Q: The target is CD209 antigen-like protein E from Cyprinoidei, possibly a single domain of it, and the binder is a nanobody.

Target sequence: MKNWSDSRQFCRDHGADLVIIKSKEKQSRVYSFIKENMGVSVWIGLSDIEIEGNMKWVDNSPLKEGFWLKGEPNDNGGNEDCVLMNTNPDLNNWNDISCSEKGRILCE

Starting design: QVQLQESGGGLVQAGGSLRLSCAASGNTSSSFDYGWYRQAPGKEREFVAAIFLDGDTNYADSVKGRFTISRDNAKNTVYLQMNSLKPEDTAVYYCASAFLEYWGQGTQVTVSS

Co-folded model of the target and the binder:
Amino acid sequence: MKNWSDSRQFCRDHGADLVIIKSKEKQSRVYSFIKENMGVSVWIGLSDIEIEGNMKWVDNSPLKEGFWLKGEPNDNGGNEDCVLMNTNPDLNNWNDISCSEKGRILCE
Amino acid sequence: QVQLQESGGGLVQAGGSLRLSCAASGNTSSSFDYGWYRQAPGKEREFVAAIFLDGDTNYADSVKGRFTISRDNAKNTVYLQMNSLKPEDTAVYYCASAFLEYWGQGTQVTVSS
Repeated sequence: MKNWSDSRQFCRDHGADLVIIKSKEKQSRVYSFIKENMGVSVWIGLSDIEIEGNMKWVDNSPLKEGFWLKGEPNDNGGNEDCVLMNTNPDLNNWNDISCSEKGRILCE
Repeated sequence: QVQLQESGGGLVQAGGSLRLSCAASGNTSSSFDYGWYRQAPGKEREFVAAIFLDGDTNYADSVKGRFTISRDNAKNTVYLQMNSLKPEDTAVYYCASAFLEYWGQGTQVTVSS
């Protein structure tokens, strides 16, 4: 398990990047994959590292619709936030946390 | 576009072995995680095994210790080595990639008692 930036670098070293999720269909496929294969939370390619409070995907597109846990995002600290998807069966299962936390790598 | 083609299925006696192959073609196919799934008659498709870019693997409980997934990135091929086969392993086996976006056509495995 790695922090968000190291996880992204691993993917990029293999010709990929962290997963991007811009549709309910993609969210459902990614959730099904991680539920069956991993059983732990995974990093997705979404962060506010560039501009605090402004979530952007690793392809530089802005976040439009997210699949957040109830009560998220929770930007209380004002610190850099990166996004984990957990294995909660509700497809609204994203959580914003410190980018220095450790998570599983999921590349595409 | 990515295309997946399974091969290596067939009829085998219980206790026997088969090796399935999944040949991937198209751009970026070496950058995907891959999985094997199977569907028996009258049942829903179920997870069998997965292999990730970092080399980590995962298996359904029903196949642990009997099946081994591997990949050869130079050949863009994913393998499923199936040992100690049982009649309940009879199914059409599919490979999939890109979070279940790309699927092969399937290969039949039949295990006779």

How does the starting design sit on the target?

A: It lies across the target's helical residues F10, H14, R29, V30, F33, E36, N37 and M38, and loop residues V19 and R104 to E108. Numbering is sequential along each chain, with no antibody scheme. All structures and binding outcomes here come from computation, and none has been measured.

In the binder's CDR1, S31 hydrogen-bonds to the target's H14 backbone and D33 rests against the target's F33. CDR2 stretches from the target's F10 and H14 to N37, with a salt bridge from binder D56 to target R104. In CDR3, F99 nestles among largely hydrophobic target residues, while E101 pairs with the target's R29.

Q: Each candidate makes mutations in the best design so far. What does D33M do?

A: It is predicted to bind more weakly than the start. The CDR1 aspartate lies against the target's F33, and with methionine the complex has no reliable pose. A greasy side chain might seem a natural partner for that ring, but it may be too long here, or the charge may matter.

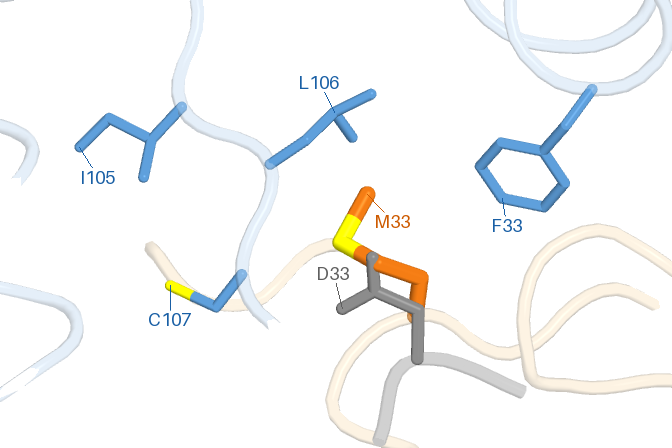
The D33M site near target F33, I105, L106 and C107, with the old side chain gray, the new one orange and target residues blue. The close-ups each come from a single predicted structure, whose polar contacts are dashed; the description keeps to bonds found in a majority of the models.

Q: What about A50D+L53D?

A: This pair is predicted to be deleterious. In CDR2, A50 touches the target's N37, and L53 fits against its F10, H14 and C107. The candidate finds no dependable placement. Burying carboxylates where nonpolar groups sat is probably costly, though neither mutation can be blamed individually.

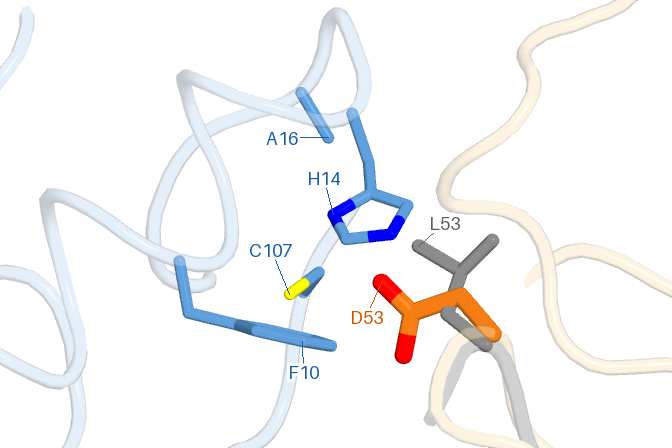
L53D beside target F10, H14, A16 and C107, with the candidate laid onto the earlier design's pose.

Q: How does F52H+L53F fare?

A: Predicted binding is weaker. The binder's F52 lies on target F33, N37 and M38, next to L53 on the F10 patch. Histidine makes one position more polar while phenylalanine enlarges the other. Either could spoil the fit, and the modelled pose is too uncertain to say which.

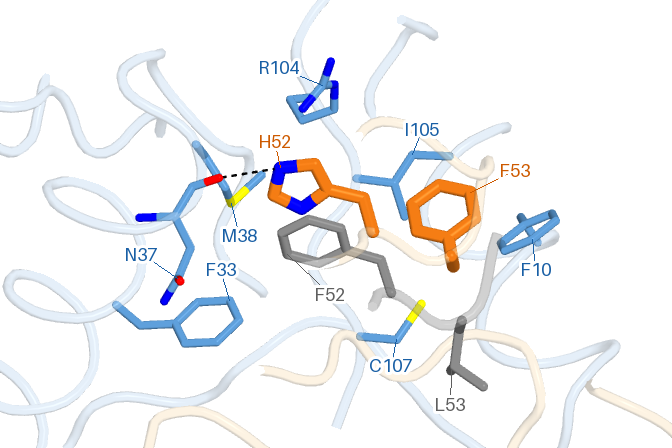
F52H+L53F among target F10, F33, N37, M38, R104, I105 and C107.

Q: And D54Y+N58F?

A: That candidate is expected to be a weaker binder. In CDR2, D54 touches the target's F10, while N58 hydrogen-bonds to the backbone of its E36 and N37. Phenylalanine cannot make those bonds, and both rings need more room, which may be why no convincing complex emerges.

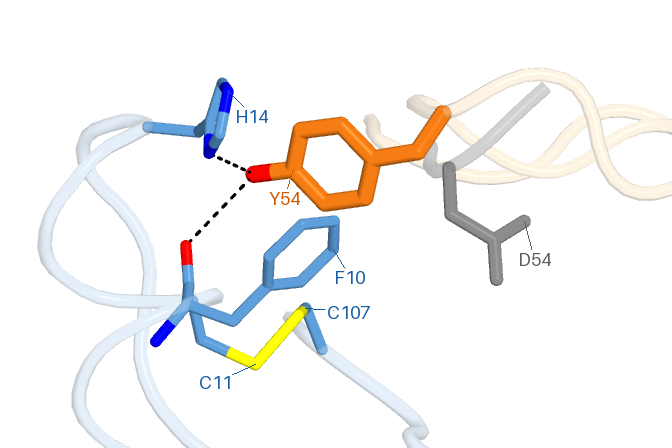
D54Y near target F10, C11, H14 and C107.

Q: What happens with D56K+F99Y?

A: It is predicted to bind more weakly. Lysine puts a positive charge where the binder's D56 paired with target R104. Tyrosine adds a hydroxyl where binder F99 sits among target V19, R29, V30, F33, L106 and E108. Charge repulsion and a buried polar group are both plausible costs, but the new contacts cannot be established.

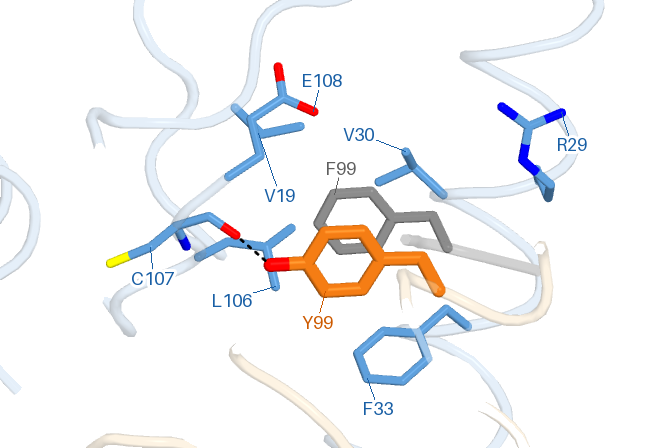
F99Y surrounded by target V19, R29, V30, F33, L106, C107 and E108.

Q: What does N58T do?

A: It is expected to be a much stronger binder, and becomes the best design so far. Threonine still touches the target's N37 but gives up asparagine's hydrogen bonds to the E36 and N37 backbone. Elsewhere, binder A98 gains a backbone hydrogen bond to target R29, and binder F52 leaves N37. The local contacts hardly explain so large a gain; perhaps the shorter, branched side chain lets the whole nanobody settle better.

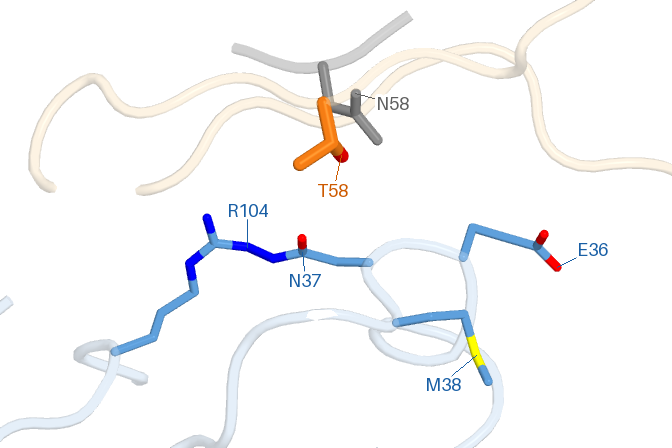
N58T beside target E36, N37, M38 and R104.

Q: With N58T carried forward, what about D33I?

A: Predicted binding is far weaker. The aspartate's contact with target F33 gives way to an unsettled complex. Both flexible methionine and branched isoleucine have now fared poorly, suggesting that this binder position prefers something small or polar despite its aromatic neighbor.

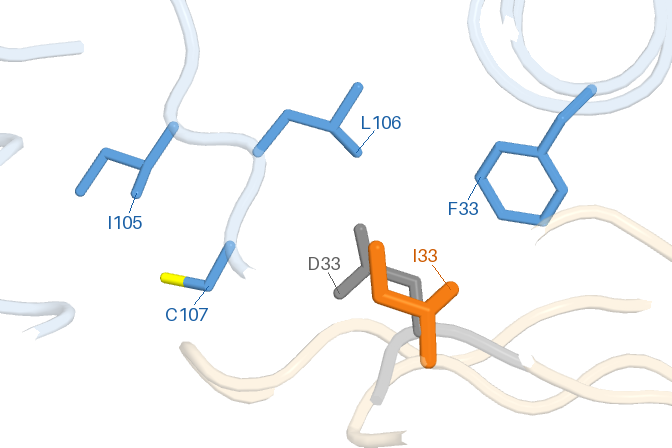
D33I near target F33, I105, L106 and C107.

Q: How about Y34L+A98P?

A: Together they are predicted to be strongly deleterious. The binder's Y34 only grazes target F33, while A98 in CDR3 makes the backbone hydrogen bond to target R29. No trustworthy pose remains. Proline could distort CDR3, and leucine could alter the nanobody's own packing, but the two effects are not separated.

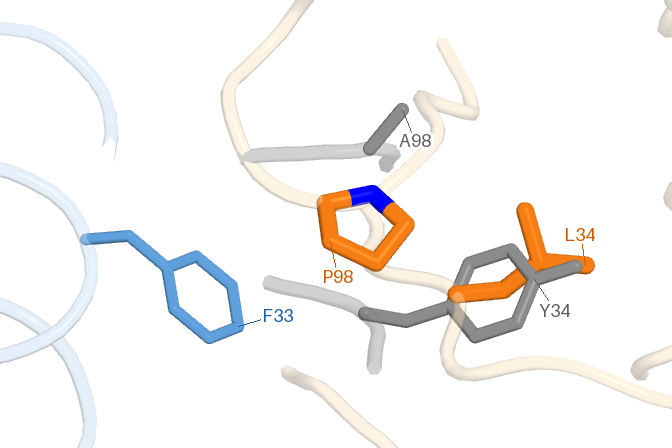
Y34L+A98P with target F33.

Q: What comes of F52N?

A: The candidate is predicted to bind much more weakly. In the best design so far, binder F52 rests against target F33, R104 and L106. With asparagine the docking becomes uncertain, probably because a small amide cannot cover the surface that the ring does.

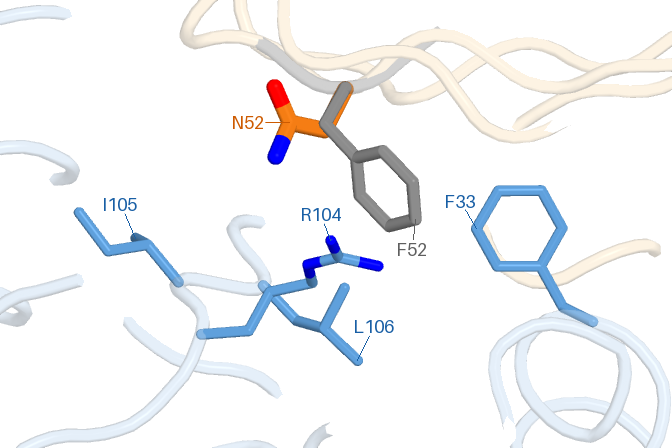
F52N near target F33, R104, I105 and L106, with the candidate laid onto the earlier design's pose.

Q: And L53H?

A: This is expected to be a far weaker binder. Leucine fits against the target's F10, H14 and C107, whereas the histidine candidate has no clear binding position. A flat, polar ring seems a poor substitute for a branched hydrocarbon on this patch.

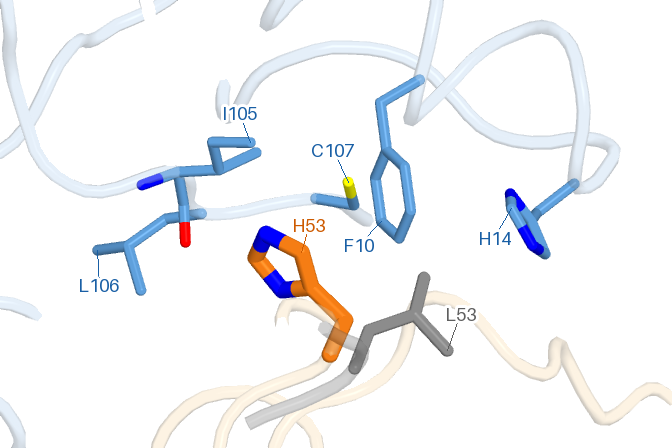
L53H beside target F10, H14, I105, L106 and C107.

Q: What does F52D do?

A: It is predicted to be strongly deleterious. The ring on target F33, R104 and L106 is removed, and no credible pose results. Aspartate could in principle pair with R104, but taken with F52N, the outcome suggests that this site needs a large nonpolar surface.

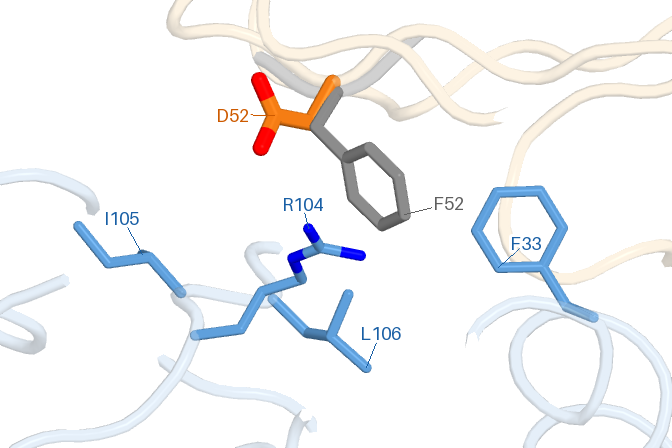
F52D near target F33, R104, I105 and L106, with the candidate laid onto the earlier design's pose.

Q: How does Y34M fare?

A: Predicted binding is much weaker. The CDR1 tyrosine only brushes target F33, and methionine makes no lasting contact with the target. Binder F52 also loses target L106, and binder A98 loses its hydrogen bond to target R29. These indirect losses suggest that Y34 supports the surrounding loops.

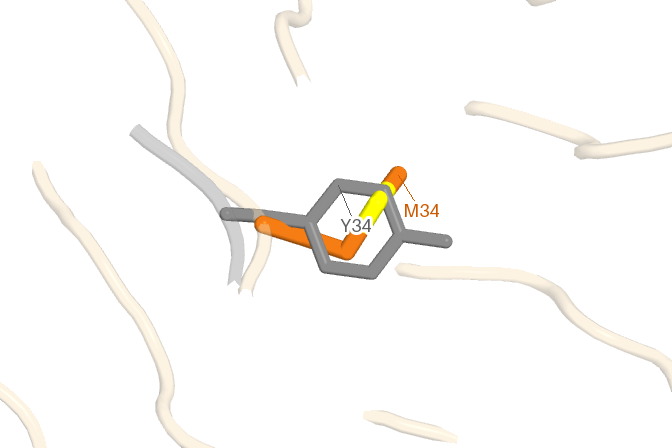
Y34M, with no target residue close enough to be drawn.

Q: What about L53A?

A: It is predicted to bind far more weakly. Where leucine covered target F10, H14 and C107, alanine scarcely reaches F10. Binder F52 regains target N37, which evidently does not compensate. Alongside L53H, this suggests that the position needs both bulk and nonpolar character.

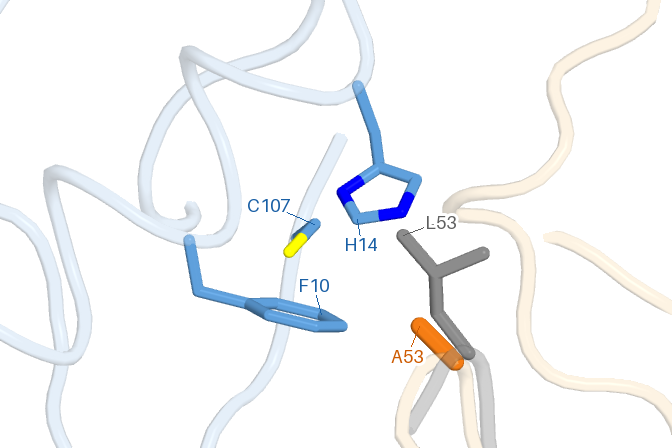
L53A facing target F10, H14 and C107.

Q: What happens with L100Y?

A: It is predicted to be beneficial, and becomes the best design so far. This CDR3 tyrosine keeps leucine's contacts with target S32 and F33 and adds hydrogen bonds to E36 and N37. The likely advantage is that the ring preserves the packing while the hydroxyl reaches polar partners along the helix.

The surroundings shift too. Binder Y37 and F52 gain contact with target N37, while binder T58 loses it. Binder F52 also leaves target L106, and binder D33 leaves target F33.

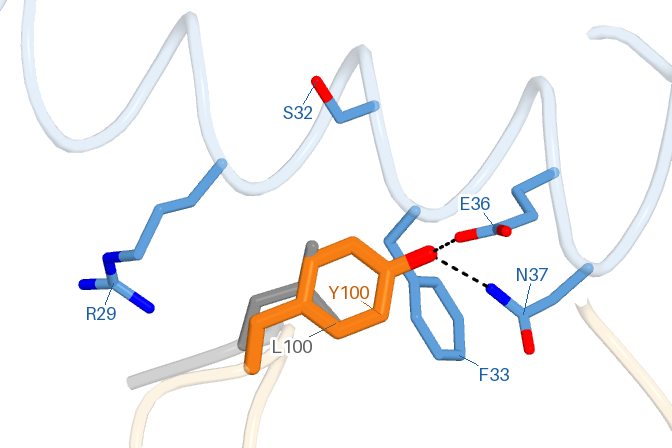
L100Y alongside target R29, S32, F33, E36 and N37.

Q: With N58T and L100Y in place, what does D56E+F99M do?

A: The pair is predicted to bind more tightly, giving a new best design so far. Binder E56 still lies against target R104 but lacks aspartate's salt bridge. M99 keeps the contacts with target V19, V30, F33 and L106 and the backbone hydrogen bond to R29, while trading packing on R29 for E108. In CDR1, S31 recovers its hydrogen bond to the target's H14 backbone, and F32 loses target E108.

Flexible methionine may fit the hollow more comfortably than a rigid ring, but neither mutation is tried alone, so the credit belongs to the pair.

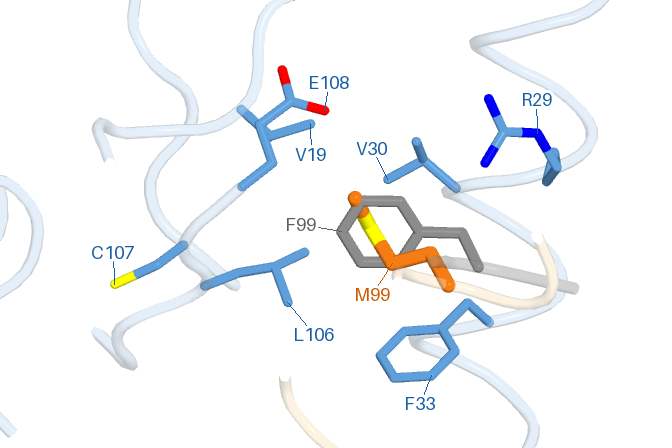
F99M among target V19, R29, V30, F33, L106, C107 and E108.

Q: Keeping that pair as well, how about S31V?

A: It is predicted to be roughly neutral, so the best design so far keeps serine. Valine loses both the hydrogen bond and the packing with target H14, and binder M99 slips off target V19. Binder F32, however, picks up target A16 and E108, which may offset those losses.

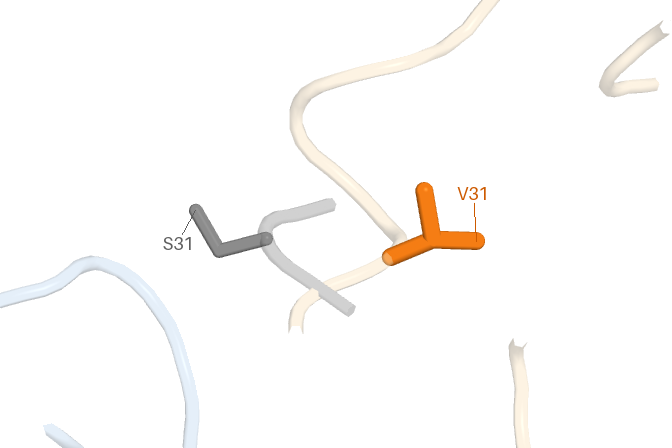
S31V, with the old binder laid onto the new pose and no target residue close enough to be drawn.

Q: And S30N+M99L?

A: Predicted binding is weaker. Binder position 30 has no steady hold on the target as either serine or asparagine. L99 retains target F33, L106 and the backbone hydrogen bond to R29, but loses V19, V30 and E108, and framework F47 loses target E36. Leucine's shorter reach is a plausible cause, although an indirect effect of S30N cannot be excluded.

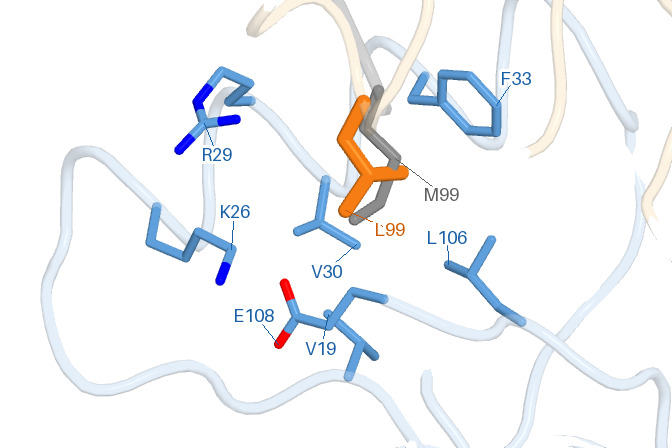
M99L near target V19, K26, R29, V30, F33, L106 and E108.

Q: Which design is best overall?

A: The one carrying D56E+N58T+F99M+L100Y. It is expected to be a much stronger binder than the start, and its interface is modelled with confidence.

Final design: QVQLQESGGGLVQAGGSLRLSCAASGNTSSSFDYGWYRQAPGKEREFVAAIFLDGETTYADSVKGRFTISRDNAKNTVYLQMNSLKPEDTAVYYCASAMYEYWGQGTQVTVSS

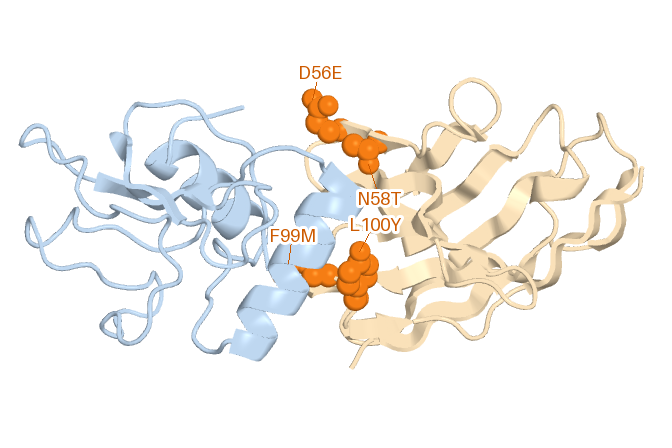
The final complex, with the target pale blue, the binder pale orange and side chains that differ from the start shown as orange spheres.

Q: What does this target want from a binder?

A: The predictions favor nonpolar side chains on its hydrophobic patches. That means an aromatic ring at binder position 52 against target F33, N37, M38 and R104, and leucine at 53 against F10, H14 and C107. At 99 they favor a hydrophobic side chain long enough to reach target V19 and V30, with methionine present in the best design.

Around target E36 and N37, they favor tyrosine at binder position 100 and compact threonine at 58, which hydrogen-bonds to the N37 backbone in the final complex. Framework Y37 and F47 also meet this helix. Near target R104, the best design has acidic residues, with binder D54 forming the salt bridge and E56 lying alongside. Binder position 31 tolerates serine or valine.

The predictions argue against small or polar replacements at binder positions 52 and 53, larger hydrophobic residues at 33, and replacing Y34, even though it has little direct contact. Aspartate at 50, aromatic rings at 54 and 58, lysine at 56, proline at 98, and tyrosine or leucine at 99 also warrant caution, though each appears only as part of an unfavorable pair.